The target is polyhydroxyalkanoic acid synthase from Pseudomonadota, possibly a single domain of it.

Target sequence: MSKPLVVSIPHSLGREEAIRRLKNGLSGARTQYSQYLTVNEETWDENQLAFRVTALKQAVSGTIDVAEDHVRLEVVLPWLLAKLADGAQTLIRDKGRLMLEKK

Starting minibinder: DSAEEIIEAFARFFGGNSRLAREFASELRRRAKELKEKDGLSEKEAKEAEARVTLIFGIFLQLLDD

The two are predicted to dock like this:
Amino acid sequence: MSKPLVVSIPHSLGREEAIRRLKNGLSGARTQYSQYLTVNEETWDENQLAFRVTALKQAVSGTIDVAEDHVRLEVVLPWLLAKLADGAQTLIRDKGRLMLEKK
Amino acid sequence: DSAEEIIEAFARFFGGNSRLAREFASELRRRAKELKEKDGLSEKEAKEAEARVTLIFGIFLQLLDD
């Protein structure tokens, strides 16, 4: 039984800059990790990215909502992966906030 | 072992570019070890789970870094 992992990362970049960073980064990740990562779907609807990827033969889907002052990631993970990621959720939030606060 | 290769490749990539991503990978490894000890996962299962989560969230954190 899968439950979405939700991480909200605050930032002060503004919506447009945050979206630009995500699009550029995803394009680079698609190329750089092509041996391990396939991007099956990347659909932008204004400020939301809906994605579906296969990472190490594991299907992963979710959304990234980009707001003016935060980014909200929702990822659907199998129970085992969600349990592991949930234990690291605070670290993901804290490190993501520090990265977004950089220019 | 392809799980180990991917963890090593990810660590090598982030080791030169982002201290924060390296810290994430290290903490995730520690938590995967706890999961193995407490939930009875095999060594291989724990490493595969670690590699998958590392790849998924390591990429996400990299997107934010740049």

All structures and binding outcomes here are computed predictions, not measurements.

## Variant 1: L41W+V53W+F57M

In the starting design, the first template, loop residue L41 contacts target L80. On binder helix 3, V53 meets target L81, L84 and A85, and F57 meets target L5, L73, L77, A85 and I92. Predicted affinity falls, and the complex cannot be modelled reliably. Two tryptophans may overfill space that suits smaller aliphatic groups.

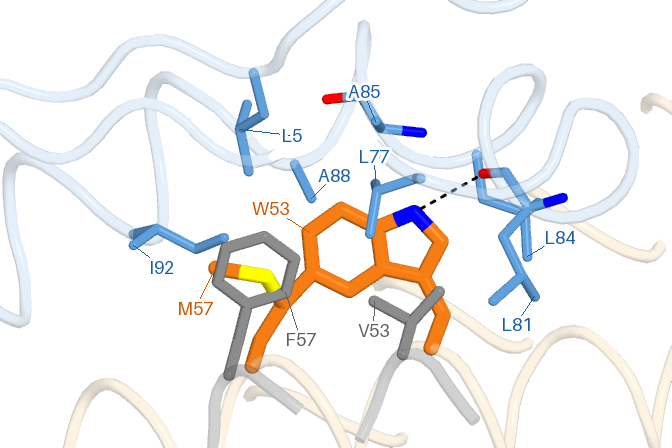
V53W and F57M near target L77, L81, L84 and I92, with old side chains gray, new ones orange and target residues blue. The close-ups each come from a single predicted structure, whose polar contacts are dashed; the description keeps to bonds found in a majority of the models.

## Variant 2: F13L+L35Y

F13 on binder helix 1 rests against target Q32 and Y33, and L35 on helix 2 against target K83 and L84. Predicted affinity falls, with no dependable binding geometry. Either the lost aromatic contact or the bulkier tyrosine could be responsible.

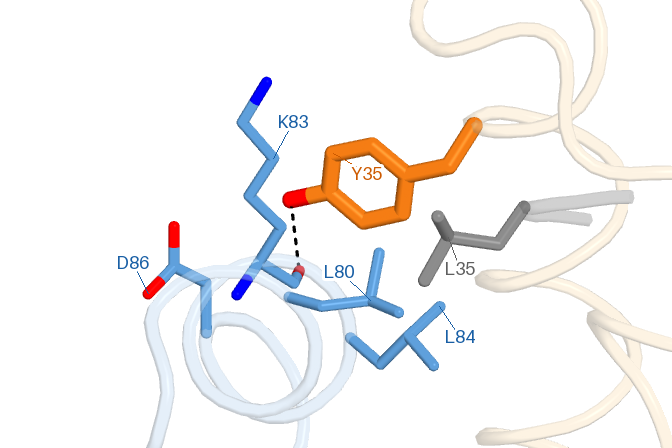
L35Y beside target L80, K83, L84 and D86.

## Variant 3: F13I+F24D+L64Y

Binder F13 contacts target Q32 and Y33, F24 (helix 2) covers target L91 and I92, and L64 (helix 3) meets target I9 and L100. Predicted affinity falls, and the binder's placement is uncertain. Burying aspartate against hydrophobic residues is probably costly, though the other edits may contribute.

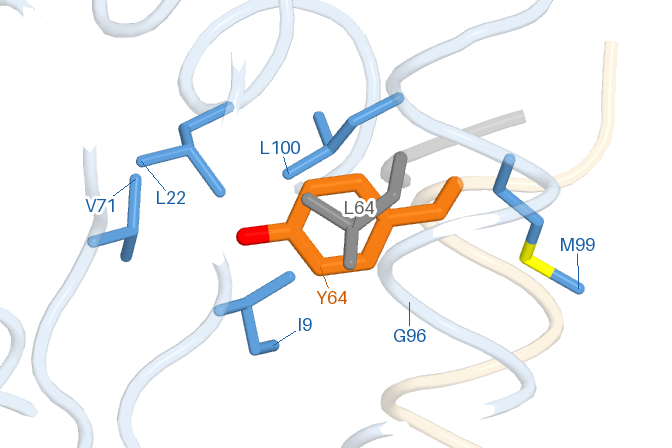
L64Y among target I9, L22, V71 and L100.

## Variant 4: E23R+L41I

E23 on binder helix 2 forms a salt bridge with target K95, while L41 contacts target L80. Predicted affinity is essentially unchanged, and the template stays. Binder I41 keeps the L80 contact, and R23 only grazes target L91. The salt bridge appears dispensable, as solvent-exposed ones often are.

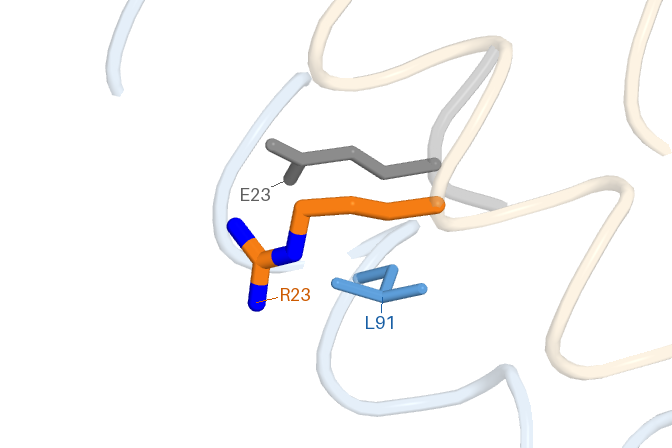
E23R near target L91, with the old binder superposed on the new pose.

## Variant 5: D1S+F60L+L64F

The binder's N-terminal D1 has no stable partner. On helix 3, F60 contacts target I9, I64 and L73, and L64 contacts target I9 and L100. Predicted affinity rises, and this variant becomes the template.

Binder S1 remains unengaged, L60 lightly meets target V75, and F64 lies against target L22, V71 and L100. Binder R31 also gains a hydrogen bond to the backbone of target L84. Moving the ring one helical turn along may fit the hydrophobic surface better, although no edit is tested alone.

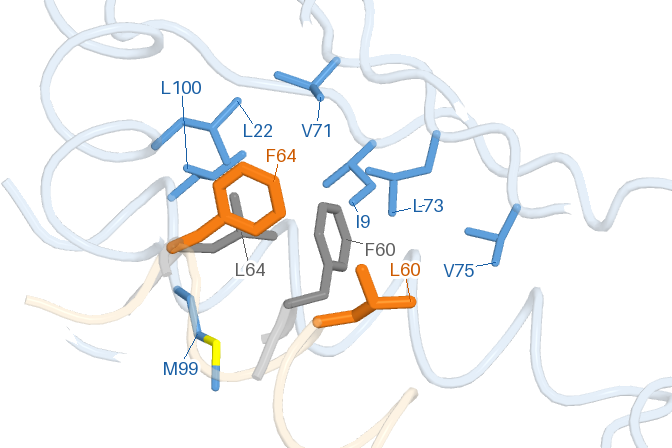
F60L and L64F among target I9, L22, V71, V75 and L100.

## Variant 6: L20W+R31Y+L35D

On binder helix 2, L20 contacts target D94, R31 hydrogen-bonds to the backbone of target L84 and D86, and L35 covers target L80 and L84. Predicted affinity falls sharply, leaving no trustworthy model of the complex. Tyrosine probably cannot reproduce arginine's backbone bonds, and aspartate is a poor partner for leucines.

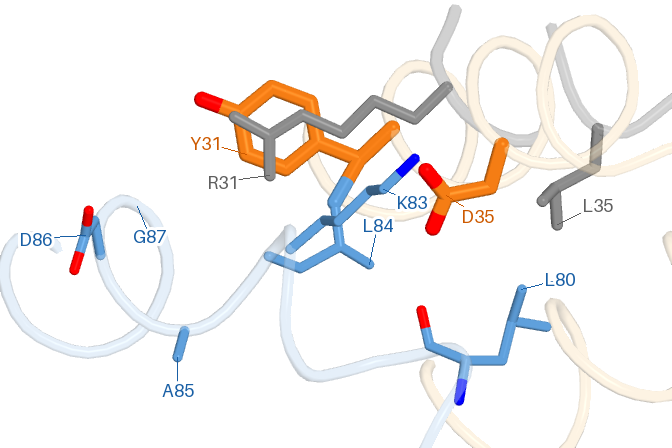
R31Y and L35D near target L80, L84 and D86.

## Variant 7: E48R+A49G+G58S

On binder helix 3, E48 brushes target L56, A49 brushes target L80, L81 and L84, and G58 has no consistent contact. Predicted affinity falls. Binder R48 lies loosely by target L56 and K57, G49 loses target L80, and S58 grazes target Y33. Glycine removes a methyl group from a hydrophobic patch and may destabilize the helix.

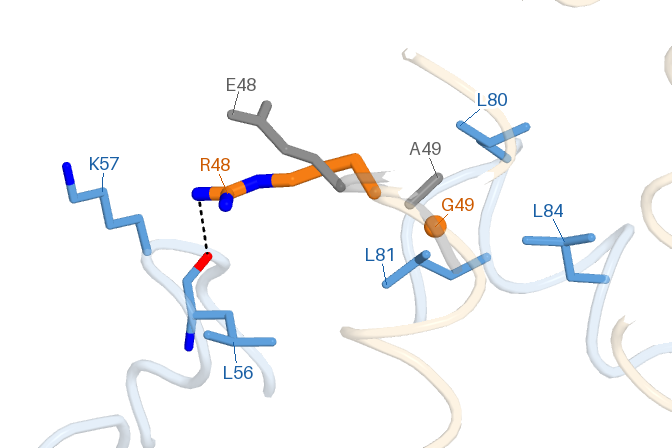
E48R and A49G near target L56, K57, L80, L81 and L84.

## Variant 8: L20M+E48R+D66N

Binder L20 contacts target D94, E48 skims target L56, and the C-terminal D66 skims target R21 and K103. The result is a fall in predicted affinity. Binder M20 shifts to target K95, R48 has no steady partner, and N66 stays peripheral. Removing a negative charge near target R21 and K103 might matter, but the contacts offer no clear explanation.

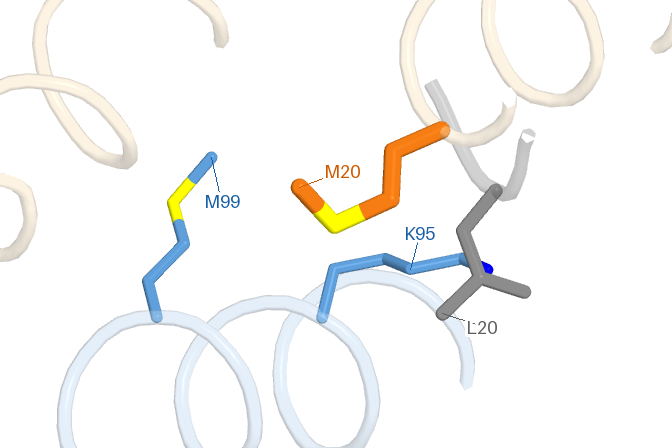
L20M near target K95 and M99, with the old binder superposed on the new pose.

## Variant 9: E5K+R52L

E5 on binder helix 1 hydrogen-bonds to target Y36. R52 on helix 3 bonds to the backbone of target L56 and lies against target L56, Q58 and L81. Predicted affinity falls steeply, and no reliable complex emerges. Leucine's side chain cannot donate a hydrogen bond and lysine's cannot accept one, so both polar links may be lost.

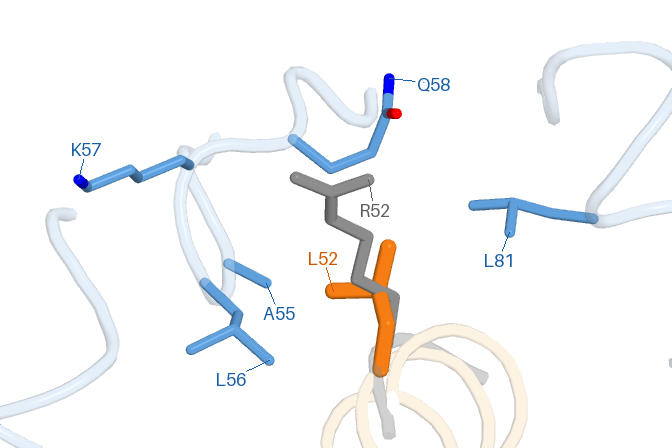
R52L near target L56, Q58 and L81, with the variant superposed on the earlier design's pose.

## Variant 10: S2E+E5R+E48R

On binder helix 1, S2 touches target Y36 and E5 hydrogen-bonds to it, while E48 on helix 3 brushes target L56. Predicted affinity falls. Binder E2 moves to target L56, R5 disengages, and R48 approaches the like charge of target K57. Binder Q62 also loses its bond to target Y33. Repulsion and lost hydrogen bonds may both contribute.

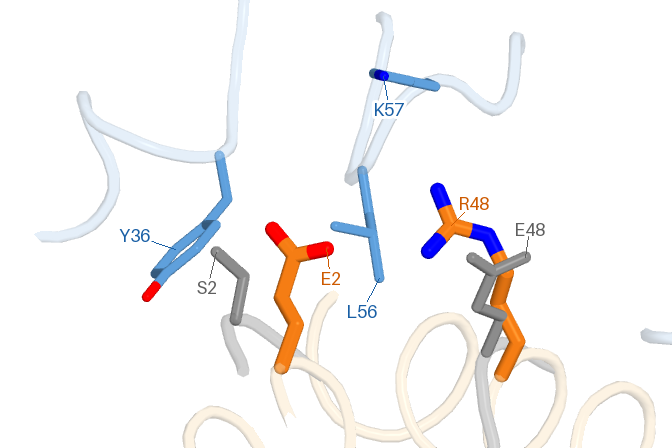
S2E and E48R near target Y36, L56 and K57.

## Variant 11: A49G+G58S

Binder A49 lightly contacts target L80, L81 and L84, and G58 has no regular partner. Predicted affinity falls, as in variant 7. The same contacts shift, including the loss of those between binder F10 and target Y33 and between binder F24 and target A88. This pair therefore suffices for the decline without E48R.

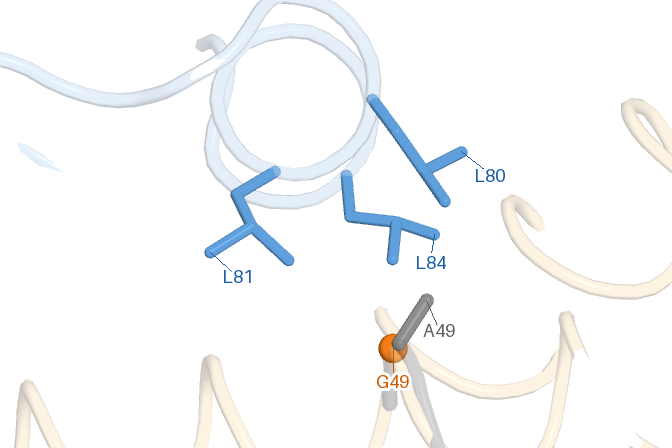
A49G beside target L80, L81 and L84.

## Variant 12: A32V+A49K

A32 on binder helix 2 grazes target L84, and A49 grazes target L80, L81 and L84. A large fall in predicted affinity follows, with the binding mode unresolved. The alanines' light contacts may conceal tight spaces, ill-suited to a branched valine or a long, charged lysine.

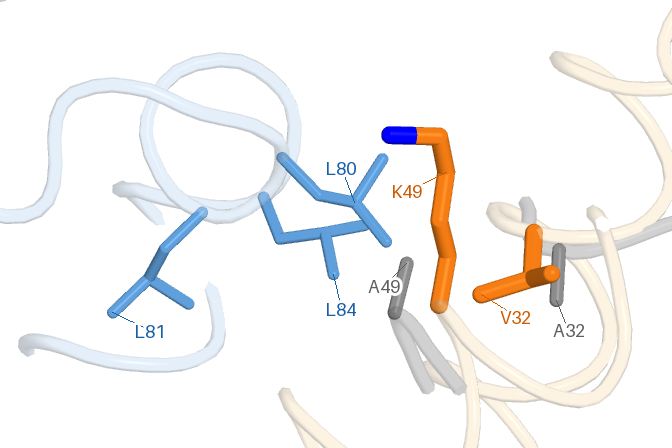
A32V and A49K facing target L80, L81 and L84.

## Variant 13: N17Y+A49G+E50Q

Binder loop residue N17 skims target K95. On helix 3, A49 brushes target L80, L81 and L84, and E50 brushes target L84. Predicted affinity falls. Binder Y17 gains target M99 and Q50 stays near target L84, but G49 and L35 both lose target L80. A49G is shared with variants 7 and 11, which suggests, without proving, that the methyl group matters.

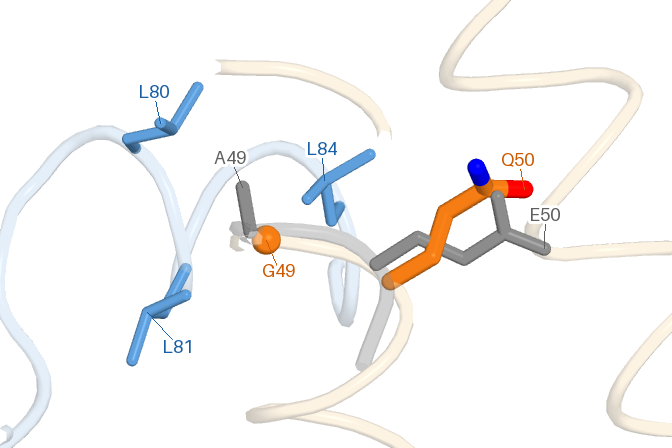
A49G and E50Q near target L80, L81 and L84.

## Variant 14: A51V+D66N

A51 on binder helix 3 has marginal contact with target L56, as D66 does with target R21 and K103. Predicted affinity falls markedly, and the model cannot place the binder with confidence. Variant 8 retains a defined complex with D66N, so the likelier culprit is valine, whose branching suits helices less well than alanine.

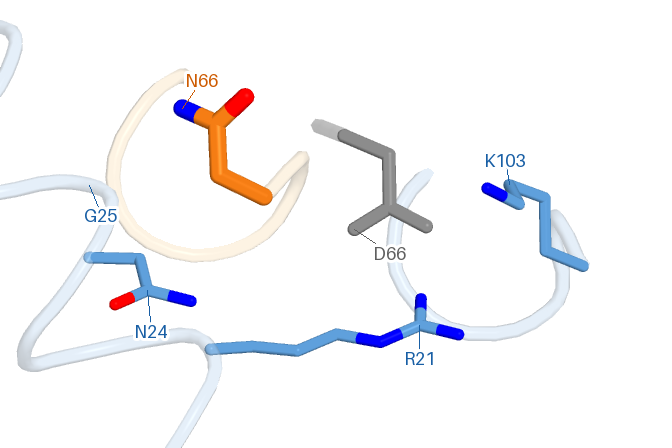
D66N near target R21, N24, G25 and K103.

## Variant 15: E48R+F57V

Binder E48 brushes target L56, and F57 reaches target L5, L77, A85 and I92. Predicted affinity rises substantially, and both edits pass into the template.

Binder R48 still only brushes target L56, while V57 lightly meets target A88, L91 and I92. Elsewhere, binder A21 gains target L91, F24 gains target A85, and L60 settles against target V75. Removing the ring may let helices 2 and 3 seat more closely. E48R brings no evident benefit in earlier combinations, which points toward F57V, though that edit is not tested alone.

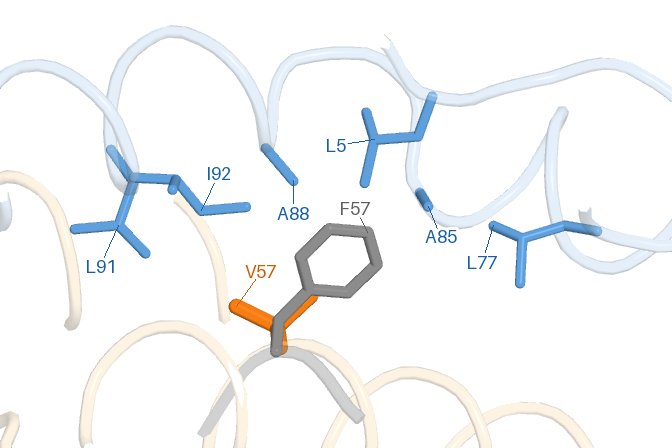
F57V among target L5, L77, A85, A88, L91 and I92.

## Variant 16: E5R+A9M+D39E

On binder helix 1, E5 hydrogen-bonds to target Y36 and A9 has no lasting contact. D39 on helix 2 grazes target K83. Predicted affinity holds about level, and the template is retained. Binder R5 loses the bond, but M9 lies against target Y33 and Y36, and E39 meets target W79. The new packing may offset the loss.

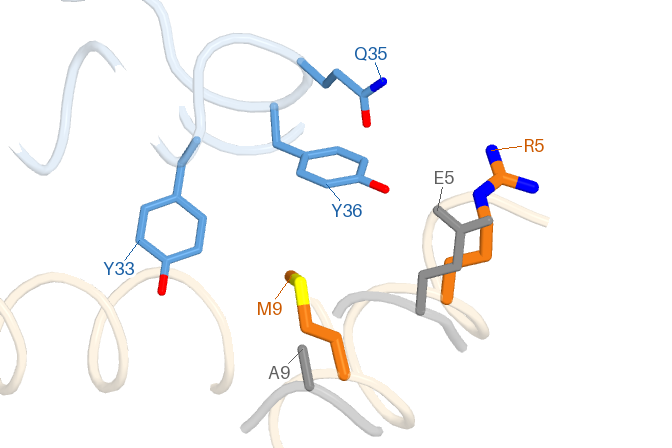
E5R and A9M near target Y33, Q35 and Y36.

## Variant 17: R52Q+Q62S

On binder helix 3, R52 bonds to the backbone of target L56, and Q62 hydrogen-bonds to target Q32 and Y33. Predicted affinity falls. Binder Q52 preserves the backbone bond and arginine's contacts with target L56, Q58 and L81, whereas S62 merely skims target A29 and Y33. Serine is probably too short to replace glutamine, although the lost charge at binder position 52 could also count.

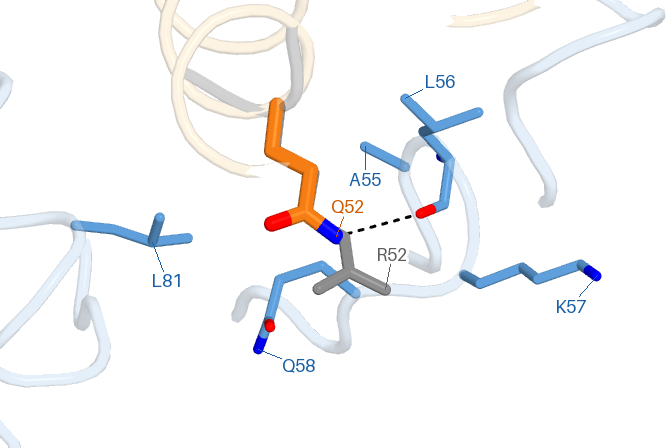
R52Q near target L56, Q58 and L81.

## Variant 18: E5L+R52F

Binder E5 hydrogen-bonds to target Y36, and R52 to the backbone of target L56. Predicted affinity falls sharply, with no credible bound arrangement. Neither new side chain can make these bonds. Since variant 16 tolerates losing the first and variant 17 stays docked with glutamine, the hydrogen-bond donor at binder position 52 seems the more important.

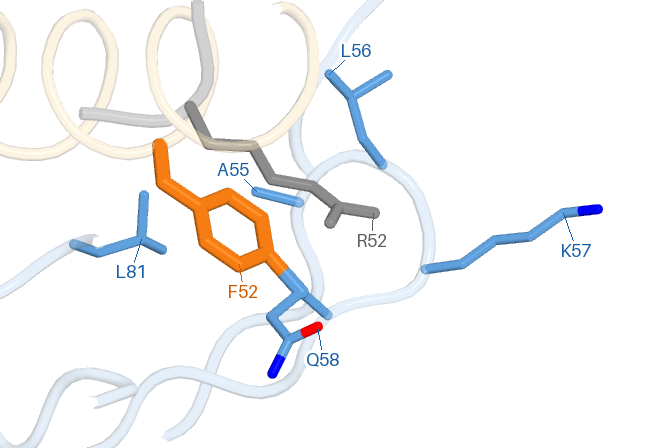
R52F near target L56, Q58 and L81.

## Final design and target preferences

The best design is variant 15, carrying D1S+E48R+F57V+F60L+L64F. Its predicted affinity is far above that of the starting design, and its interface is modelled with confidence.

Final sequence: SSAEEIIEAFARFFGGNSRLAREFASELRRRAKELKEKDGLSEKEAKRAEARVTLIVGILLQLFDD

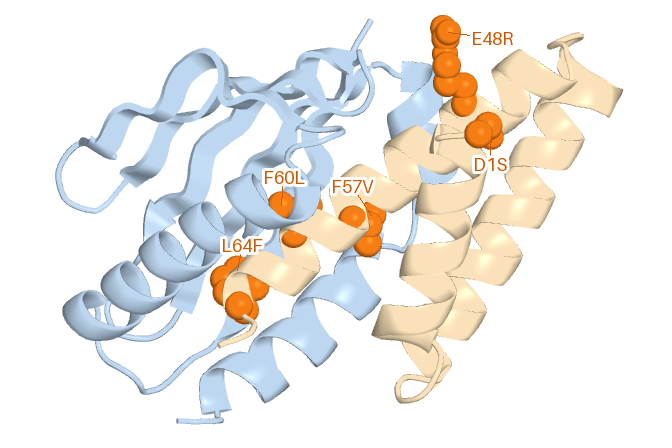
The final complex, with the target pale blue, the binder pale orange and side chains that differ from the start as orange spheres.

The predictions favor a hydrophobic face with carefully sized side chains. On binder helix 3, this means modest aliphatic residues at V53, V57 and L60, facing target V75, L81, L84, A85 and I92, and an aromatic F64 against target I9, L73, M99 and L100. On helix 2, binder F24 covers target A85, A88 and L91, while L28 and L35 cover the patch formed by target L80 and L84.

Around this face, the predictions favor long hydrogen-bonding side chains: binder R31 for the backbone of target L84 and D86, R52 for the backbone of target L56, and Q62 for target Q32 and Y33. Binder positions 5, 23, 39 and 41 appear more permissive.

Because every variant combines edits, the cautions are inferences. The predictions disfavor charges against the hydrophobic patches, tryptophans at binder positions 41 and 53 together, nonpolar residues at 52, a short side chain at 62, and replacement of the alanines at 32, 49 and 51.